# Interface changes in a minibinder against a TonB domain protein

The target is a TonB C-terminal domain-containing protein from Chryseobacterium. Its binding site combines helices and loops, with exposed tyrosines and a methionine among charged residues.

Target sequence: MKKCLVFILLLFFGFKGFSQDTRAEYEGGNAVFAKKFMEMLYAYVDFQNYVLEGKVTYLINIDKTGKANRIDVLPKIKNGEMFVDDSQYALKKVKGKWKPATKDGVAIDSKYIMKVDFKSNTYDHD

Starting minibinder sequence: MSPKEREILENLKFSLSVLGTVYKRLMGGRAQKEKDKDMLEFAHLKLNRLRRYVKENAEGDIRKELNEKIDFHMAILKELEKAAQ

A model of the two together, with the target as the first chain:
């Protein structure tokens, strides 16, 4: 077998270990983002008429340019348009930059997940 | 009162609470210029959405009453915007 072919195969296997997929990362750490977002949610979102148990899962869209520009809410809230709008405003007020997620070295759109308990003022994120 | 009309009233109560927070900081000499401006912007956006929501979900005398409440909150907002400059 030609030395060039073996060398190319070795590079191929080595590149898989080198080009790992990455998650979106907030400048200063995702814990810093989560704390700031929770503070803004507490300032701008009145949950009581929408989420009686106080628990919401936020899906925060981080685009490939590093902008956190859209929220989805789970479970879907009946007549929840104003709740989502107020949560969008809270997100807008969190300043700072994201490093976007990558797949095979290329920036991609991704979702950052944050589970919030408004009654206990606690949250779970990664 | 319908569930949608109750939702409007609860959101009006919340918008007034936001205005009240800004008012207390201004009156107490504890103004936080950027935060107060953001809260007034929020209240303004919320009142505009509520006016649309009233148009879509209320009619007759209840629509008139809800719009009058929105107008009252807008007047407070205007005074607070002047005071916060």
């Amino acid at each position: 077998m030609k030395k060039c072919l073996v060398f190319i195969l070795l590079l191929f296997f080595g590149f898989k270990g080198f080009s790992q997929d990455t998650r979106a990362e907030y400048e200063g750490g995702n814990a810093v983002f989560a704390k700031k977002f929770m503070e803004m949610l507490y300032a701008y979102v009145d949950f009581q008429n929408y989420v009686l148990e106080g628990k919401v899962t936020y899906l925060i869209n981080i685009d490939k340019t590093g902008k956190a520009n859209r929220i989805d809410v789970l479970p879907k809230i009946k007549n929840g348009e104003m709740f989502v709008d107020d949560s969008q405003y809270a997100l807008k007020k969190v300043k700072g930059k994201w490093k976007p997620a990558t797949k095979d070295g290329v920036a991609i759109d991704s979702k950052y997940i944050m589970k919030v308990d408004f009654k206990s003022n606690t949250y779970d994120h990664d | 009162m319908s569930p949608k009309e109750r939702e409007i009233l609860e959101n009006l109560k919340f918008s007034l609470s936001v205005l009240g927070t800004v008012y207390k900081r201004l009156m107490g000499g504890r103004a936080q210029k950027e935060k107060d401006k953001d809260m007034l912007e929020f209240a303004h956006l919320k009142l505009n959405r509520l006016r649309r929501y009233v148009k879509e979900n209320a009619e007759g005398d209840i629509r008139k009453e809800l719009n009058e409440k929105i107008d009252f909150h807008m007047a407070i907002l205007k005074e607070l915007e002047k005071a916060a400059q």

Initially, binder helix 1 lies against target Tyr44, Val45, Asp46, Asn49, Tyr50 and Met82, while helix 2 covers target Tyr44, Met82, Asp85, Asp86, Tyr89 and Lys93. All structures and binding outcomes are computed, not measured. Each step modifies the current lead, beginning with the starting design. Residues are the binder's unless assigned to the target.

## 1. E7I/F42I

Here E7I/F42I sharply lowers predicted binding. Glu7 in helix 1 hydrogen-bonds to target Tyr50, and Phe42 in helix 2 rests against target Tyr44, Asp86 and Tyr89. Isoleucine offers neither a polar group nor a ring, but the variant cannot be placed reliably, so its contacts are unknown.

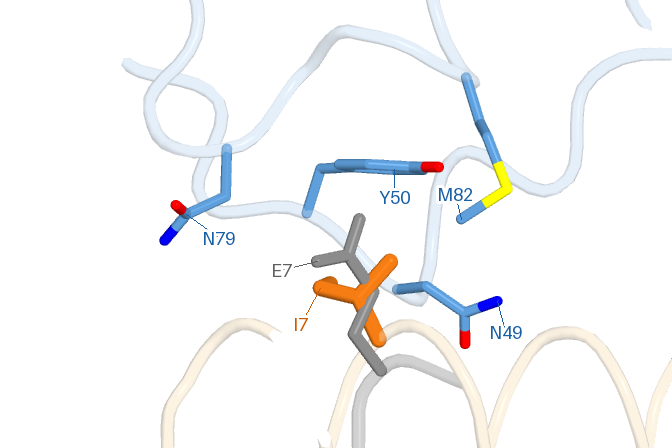
E7I, with the old side chain gray, the new one orange, and target Asn49, Tyr50, Asn79 and Met82 blue. In every panel, a dashed line is a polar contact in that particular model; the text counts only contacts that most of the models share.

## 2. E41W/L50A

Modelling E41W/L50A suggests much poorer binding. In helix 2, Glu41 hydrogen-bonds to target Tyr89 and pairs with target Lys93, while Leu50 covers target Met82. No dependable complex emerges, possibly because a charge and a nonpolar contact are removed together.

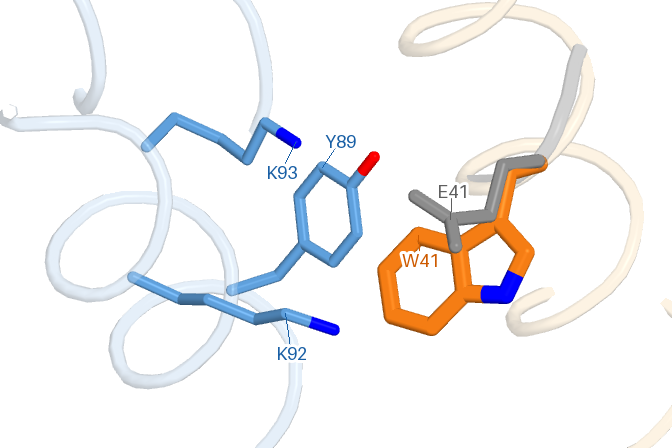
E41W laid onto the earlier pose, beside target Tyr89, Lys92 and Lys93.

## 3. F14K/K46D

The F14K/K46D variant is predicted to be a far weaker binder. Phe14 in helix 1 lies across target Tyr44, Val45 and Asp46, and Lys46 in helix 2 forms a salt bridge with target Asp86. The new aspartate could repel that acid, although the variant's placement is uncertain.

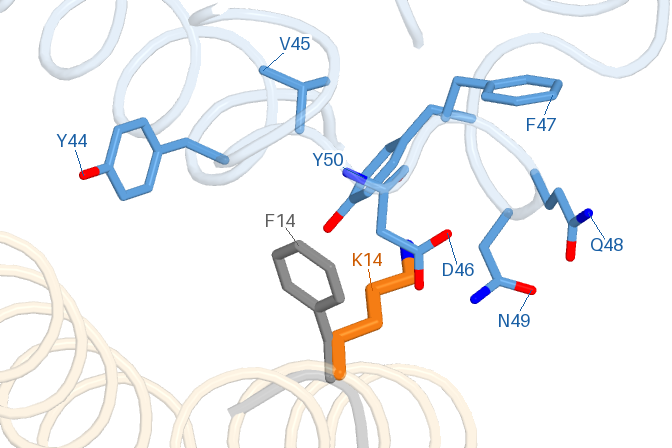
F14K laid onto the earlier pose, beside target Tyr44 through Tyr50.

## 4. R49G/A75S

For R49G/A75S, predicted binding is weakened relative to the current lead. Gly49 forfeits arginine's salt bridge with target Asp85 and may loosen helix 2. Tyr53 gains contact with target Glu81, while position 75 in helix 3 has no steady partner before or after.

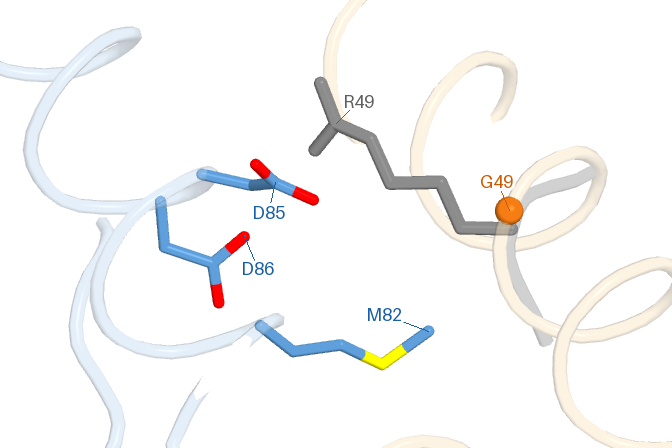
R49G beside target Met82, Asp85 and Asp86.

## 5. E10T/E41W

The computed effect of E10T/E41W on binding is detrimental. Thr10 in helix 1 preserves contact with target Asn49, but Trp41 only grazes target Tyr89, losing glutamate's hydrogen bond and salt bridge. Arg49 also loses its bridge to target Asp85. Bulk appears a poor substitute for these polar links.

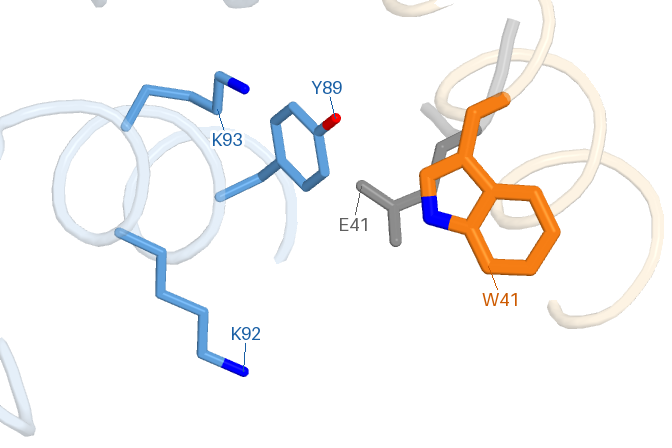
E41W beside target Tyr89, Lys92 and Lys93.

## 6. F14D/M39Y

Here F14D/M39Y lowers predicted binding. Asp14 gives up the ring's contacts with target Tyr44 and Val45 and puts a negative charge beside target Asp46. Tyr39 in helix 2 still meets target Tyr44, making position 14 the likelier cause.

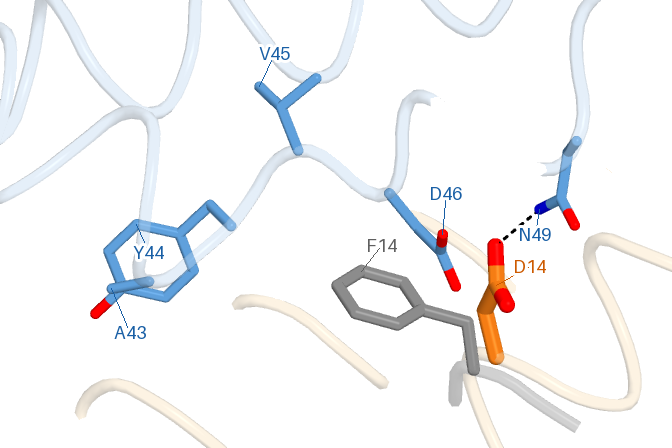
F14D beside target Tyr44, Val45 and Asp46.

## 7. T21S/A43V

Modelling T21S/A43V suggests better binding, and this variant becomes the current lead. Neither position 21 in helix 1 nor position 43 in helix 2 steadily touches the target, before or after, so contacts do not explain the gain.

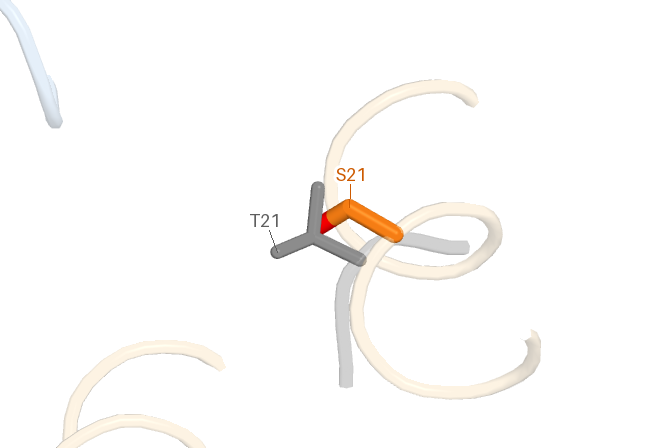
T21S, with no target residue near enough to draw.

## 8. N11S/E41G

As a variant of the current lead, N11S/E41G is expected to bind far more weakly. Ser11 in helix 1 loses asparagine's hydrogen bond to target Tyr50, and Gly41 loses the polar links to target Tyr89 and Lys93. Lys4, Glu7 and Glu10 also shed contacts, suggesting that both helices lose their grip.

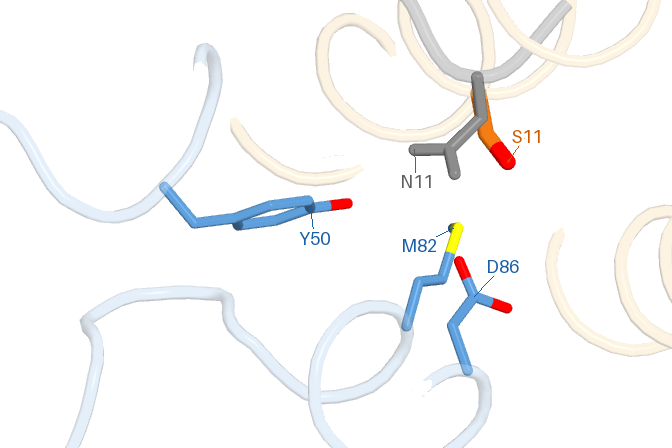
N11S beside target Tyr50, Met82 and Asp86.

## 9. F42Y/R49K

For F42Y/R49K, predicted binding is greatly weakened. Lys49 preserves the bridge to target Asp85. Tyr42 gains a hydrogen bond to the backbone of target Tyr44 but leaves target Asp86, and Glu41 stops packing against target Tyr89. The added hydroxyl may fit poorly here.

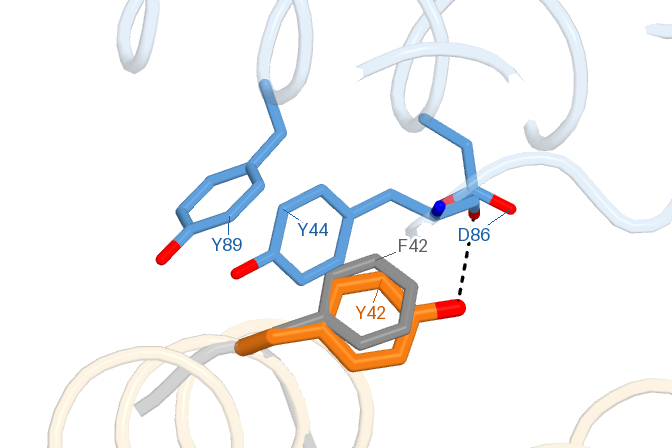
F42Y beside target Tyr44, Asp86 and Tyr89.

## 10. M39V/F42R

The computed effect of M39V/F42R is strongly detrimental. Met39 and Phe42 both lean on target Tyr44. Shortening one and charging the other plausibly disrupts this nonpolar patch, though there is no reliable model of the new contacts.

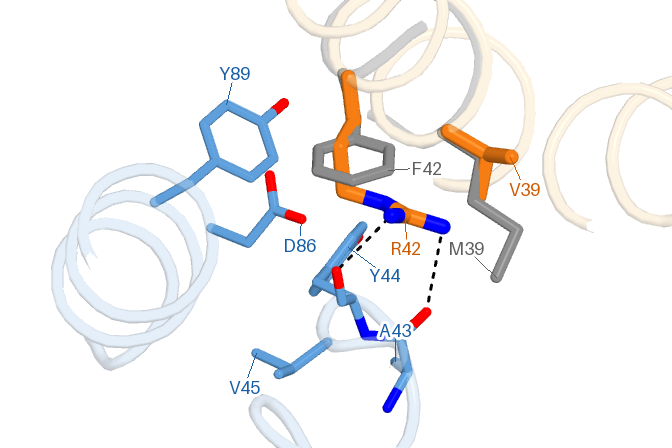
F42R and M39V beside target Tyr44, Asp86 and Tyr89.

## 11. L45R/R49G

Here L45R/R49G greatly lowers predicted binding. Arg45 in helix 2 retains leucine's contact with target Tyr89 and hydrogen-bonds to the backbone of target Asp85. That bond apparently cannot replace the packing and salt bridge lost with Gly49.

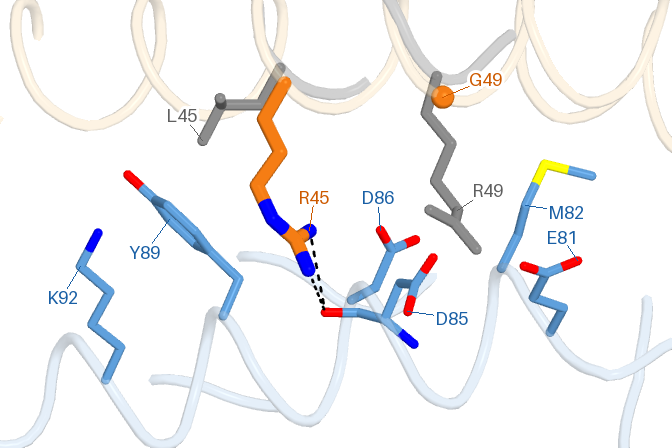
L45R and R49G beside target Met82, Asp85, Asp86 and Tyr89.

## 12. I8T/G29L

Modelling I8T/G29L suggests much better binding, and both changes join the current lead. Neither helix 1 position steadily contacts the target, yet the pose shifts. Phe14 now meets target Tyr50 and Asn79, which Glu7 and Lys4 respectively release, and the Ser17 backbone hydrogen-bonds to target Asn49. The benefit seems indirect and cannot be assigned to either change alone.

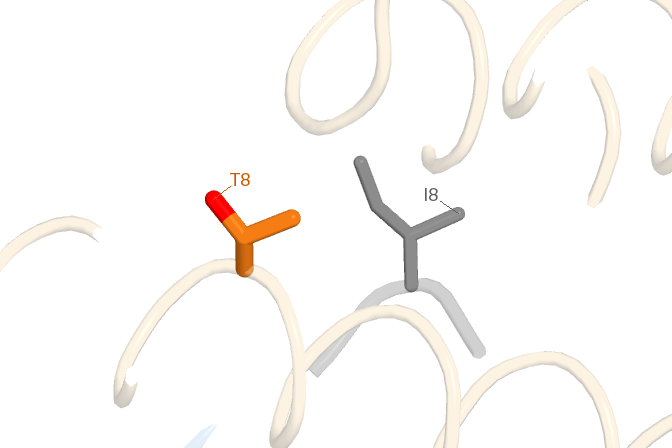
I8T, with the old binder laid onto the new pose and no target residue near enough to draw.

## 13. F14P/Y53Q

The F14P/Y53Q variant is predicted to be a weaker binder. Pro14 trades target Tyr50 and Asn79 for target Lys78 and may distort helix 1. Gln53 in helix 2 keeps tyrosine's hydrogen bond to target Asn79 but loses its packing.

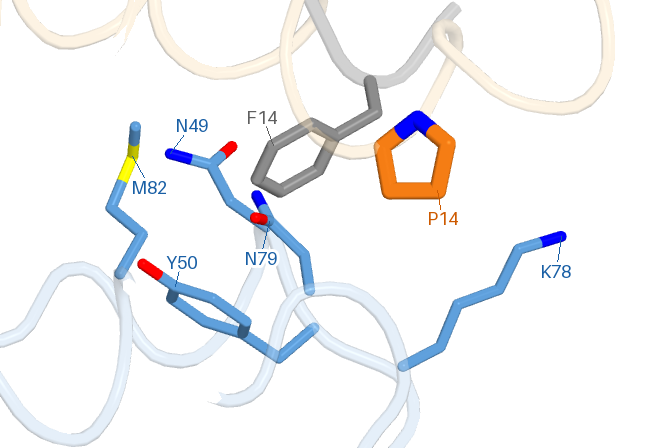
F14P beside target Tyr50, Lys78 and Asn79.

## 14. S17H/S21T

For S17H/S21T, predicted binding is about unchanged, and the current lead stays. His17 touches target Asn49 without serine's backbone hydrogen bond. Thr21 keeps the bond to target Asn49 that Ser21 makes in the shifted pose and adds one to target Asp46, perhaps compensating.

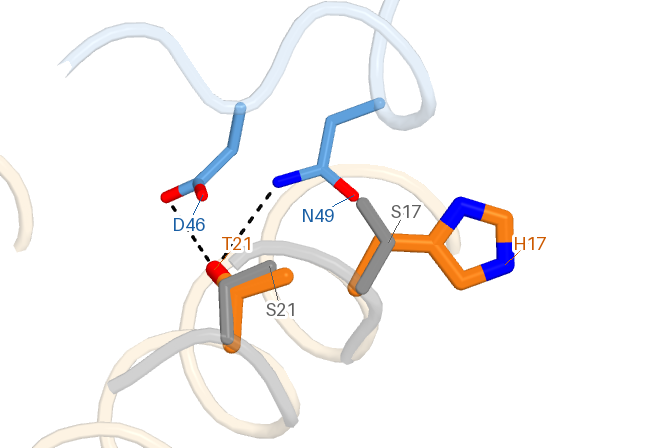
S21T and S17H beside target Asp46 and Asn49.

## 15. S17N/R49N

The computed effect of S17N/R49N is roughly neutral, and neither change is kept. Asn17 largely withdraws from target Asn49. At binder position 49, a hydrogen bond replaces the salt bridge to target Asp85. A new bridge from Glu41 to target Lys92 may offset these losses.

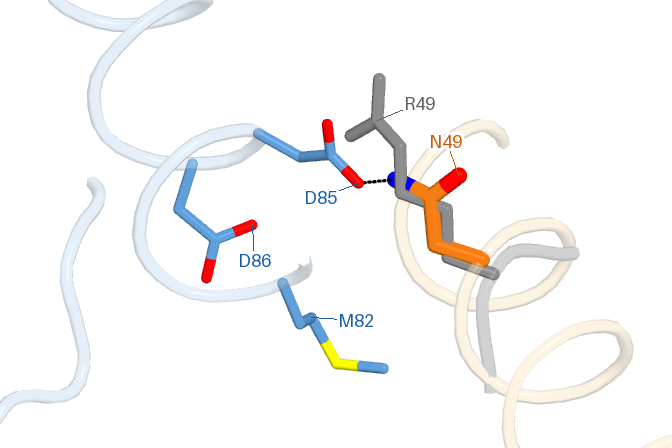
R49N beside target Met82, Asp85 and Asp86.

## 16. V18I/R25K

Here V18I/R25K keeps predicted binding about steady and is not adopted. In helix 1, Ile18 retains target Met82 and also reaches target Asn49. Lys25 loses arginine's hydrogen bonds to the backbone of target Ala43 and Tyr44 but preserves the bridge to target Asp46, which may matter more.

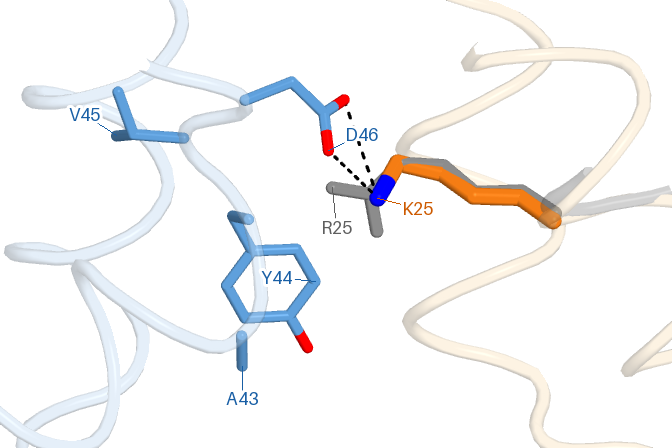
R25K beside target Ala43, Tyr44, Val45 and Asp46.

## 17. S17N/R49K

Modelling S17N/R49K suggests essentially unchanged binding, leaving the current lead in place. Asn17 again only brushes target Asn49, while Lys49 keeps the bridge to target Asp85 and adds one to target Asp86. This tolerance points toward F42Y as the problem in step 9, although the pose differs.

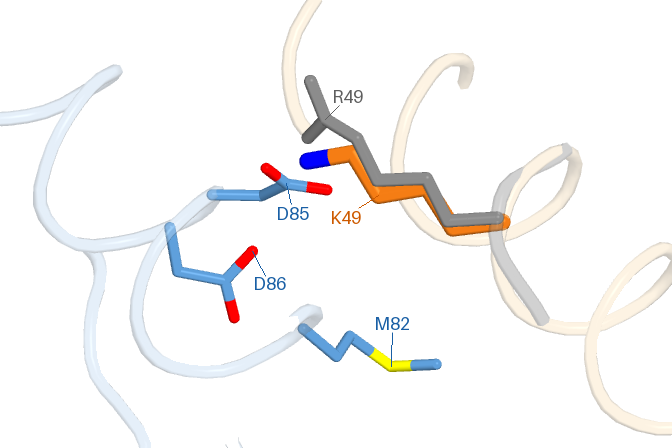
R49K beside target Met82, Asp85 and Asp86.

## 18. S17T/F42A

As a variant of the current lead, S17T/F42A is expected to bind far more weakly. Thr17 still touches target Asn49 but lacks the backbone hydrogen bond. Ala42 loses target Tyr44 and Asp86, and Leu45 leaves target Tyr89. Since other replacements of Ser17 are tolerated, the missing ring is the likelier cause.

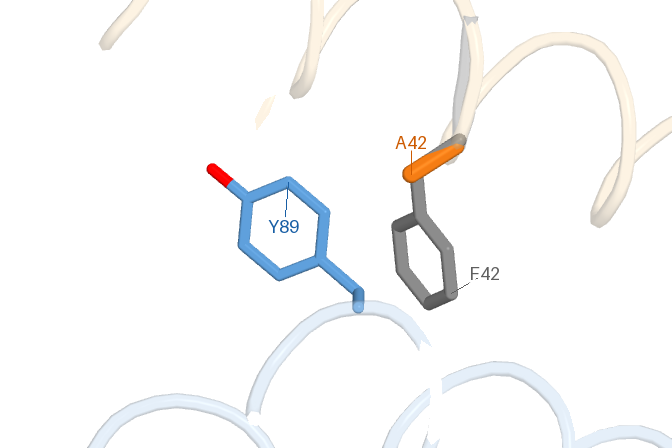
F42A beside target Tyr89, with the old binder laid onto the new pose.

## Final design and target preferences

The best design comes from step 12, carries I8T/T21S/G29L/A43V, and is predicted to bind far better than the start, with a confidently modelled interface.

Final sequence: MSPKERETLENLKFSLSVLGSVYKRLMGLRAQKEKDKDMLEFVHLKLNRLRRYVKENAEGDIRKELNEKIDFHMAILKELEKAAQ

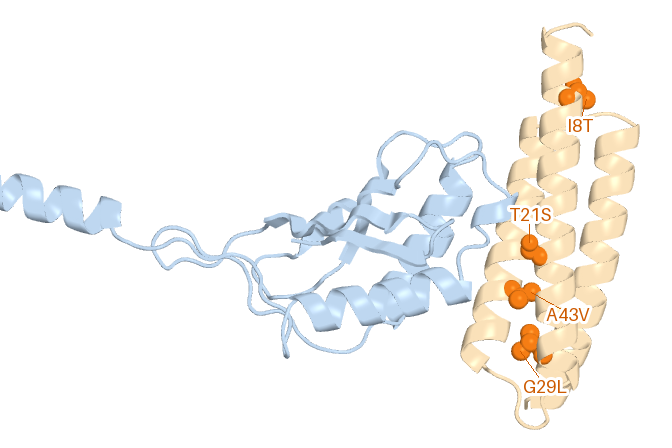
The final complex, with the target pale blue, the binder pale orange, and side chains that differ from the start as orange spheres.

The predictions favor phenylalanine at position 42, against target Tyr44 and Tyr89, and at position 14, against target Tyr50 and Asn79. Every variant replacing either fares worse, though always alongside a second change. Nonpolar Val18, Met39, Leu45 and Leu50 extend the packing over target Met82, Tyr44 and Tyr89.

Around this core, the predictions favor complementary charges: Glu41 toward target Lys93, Lys46 toward target Asp46 and Asp86, and arginine or lysine at position 25 toward target Asp46. In the final pose, position 49 accepts arginine, lysine or asparagine opposite target Asp85, while positions 17, 18 and 21 tolerate modest changes.

The predictions disfavor glycine or proline at helical contact positions, tryptophan at position 41, and acids facing the target's aspartates. Both predicted gains come from positions lacking steady target contacts when changed, which favors preserving the aromatic core and its charged rim while varying the surrounding scaffold.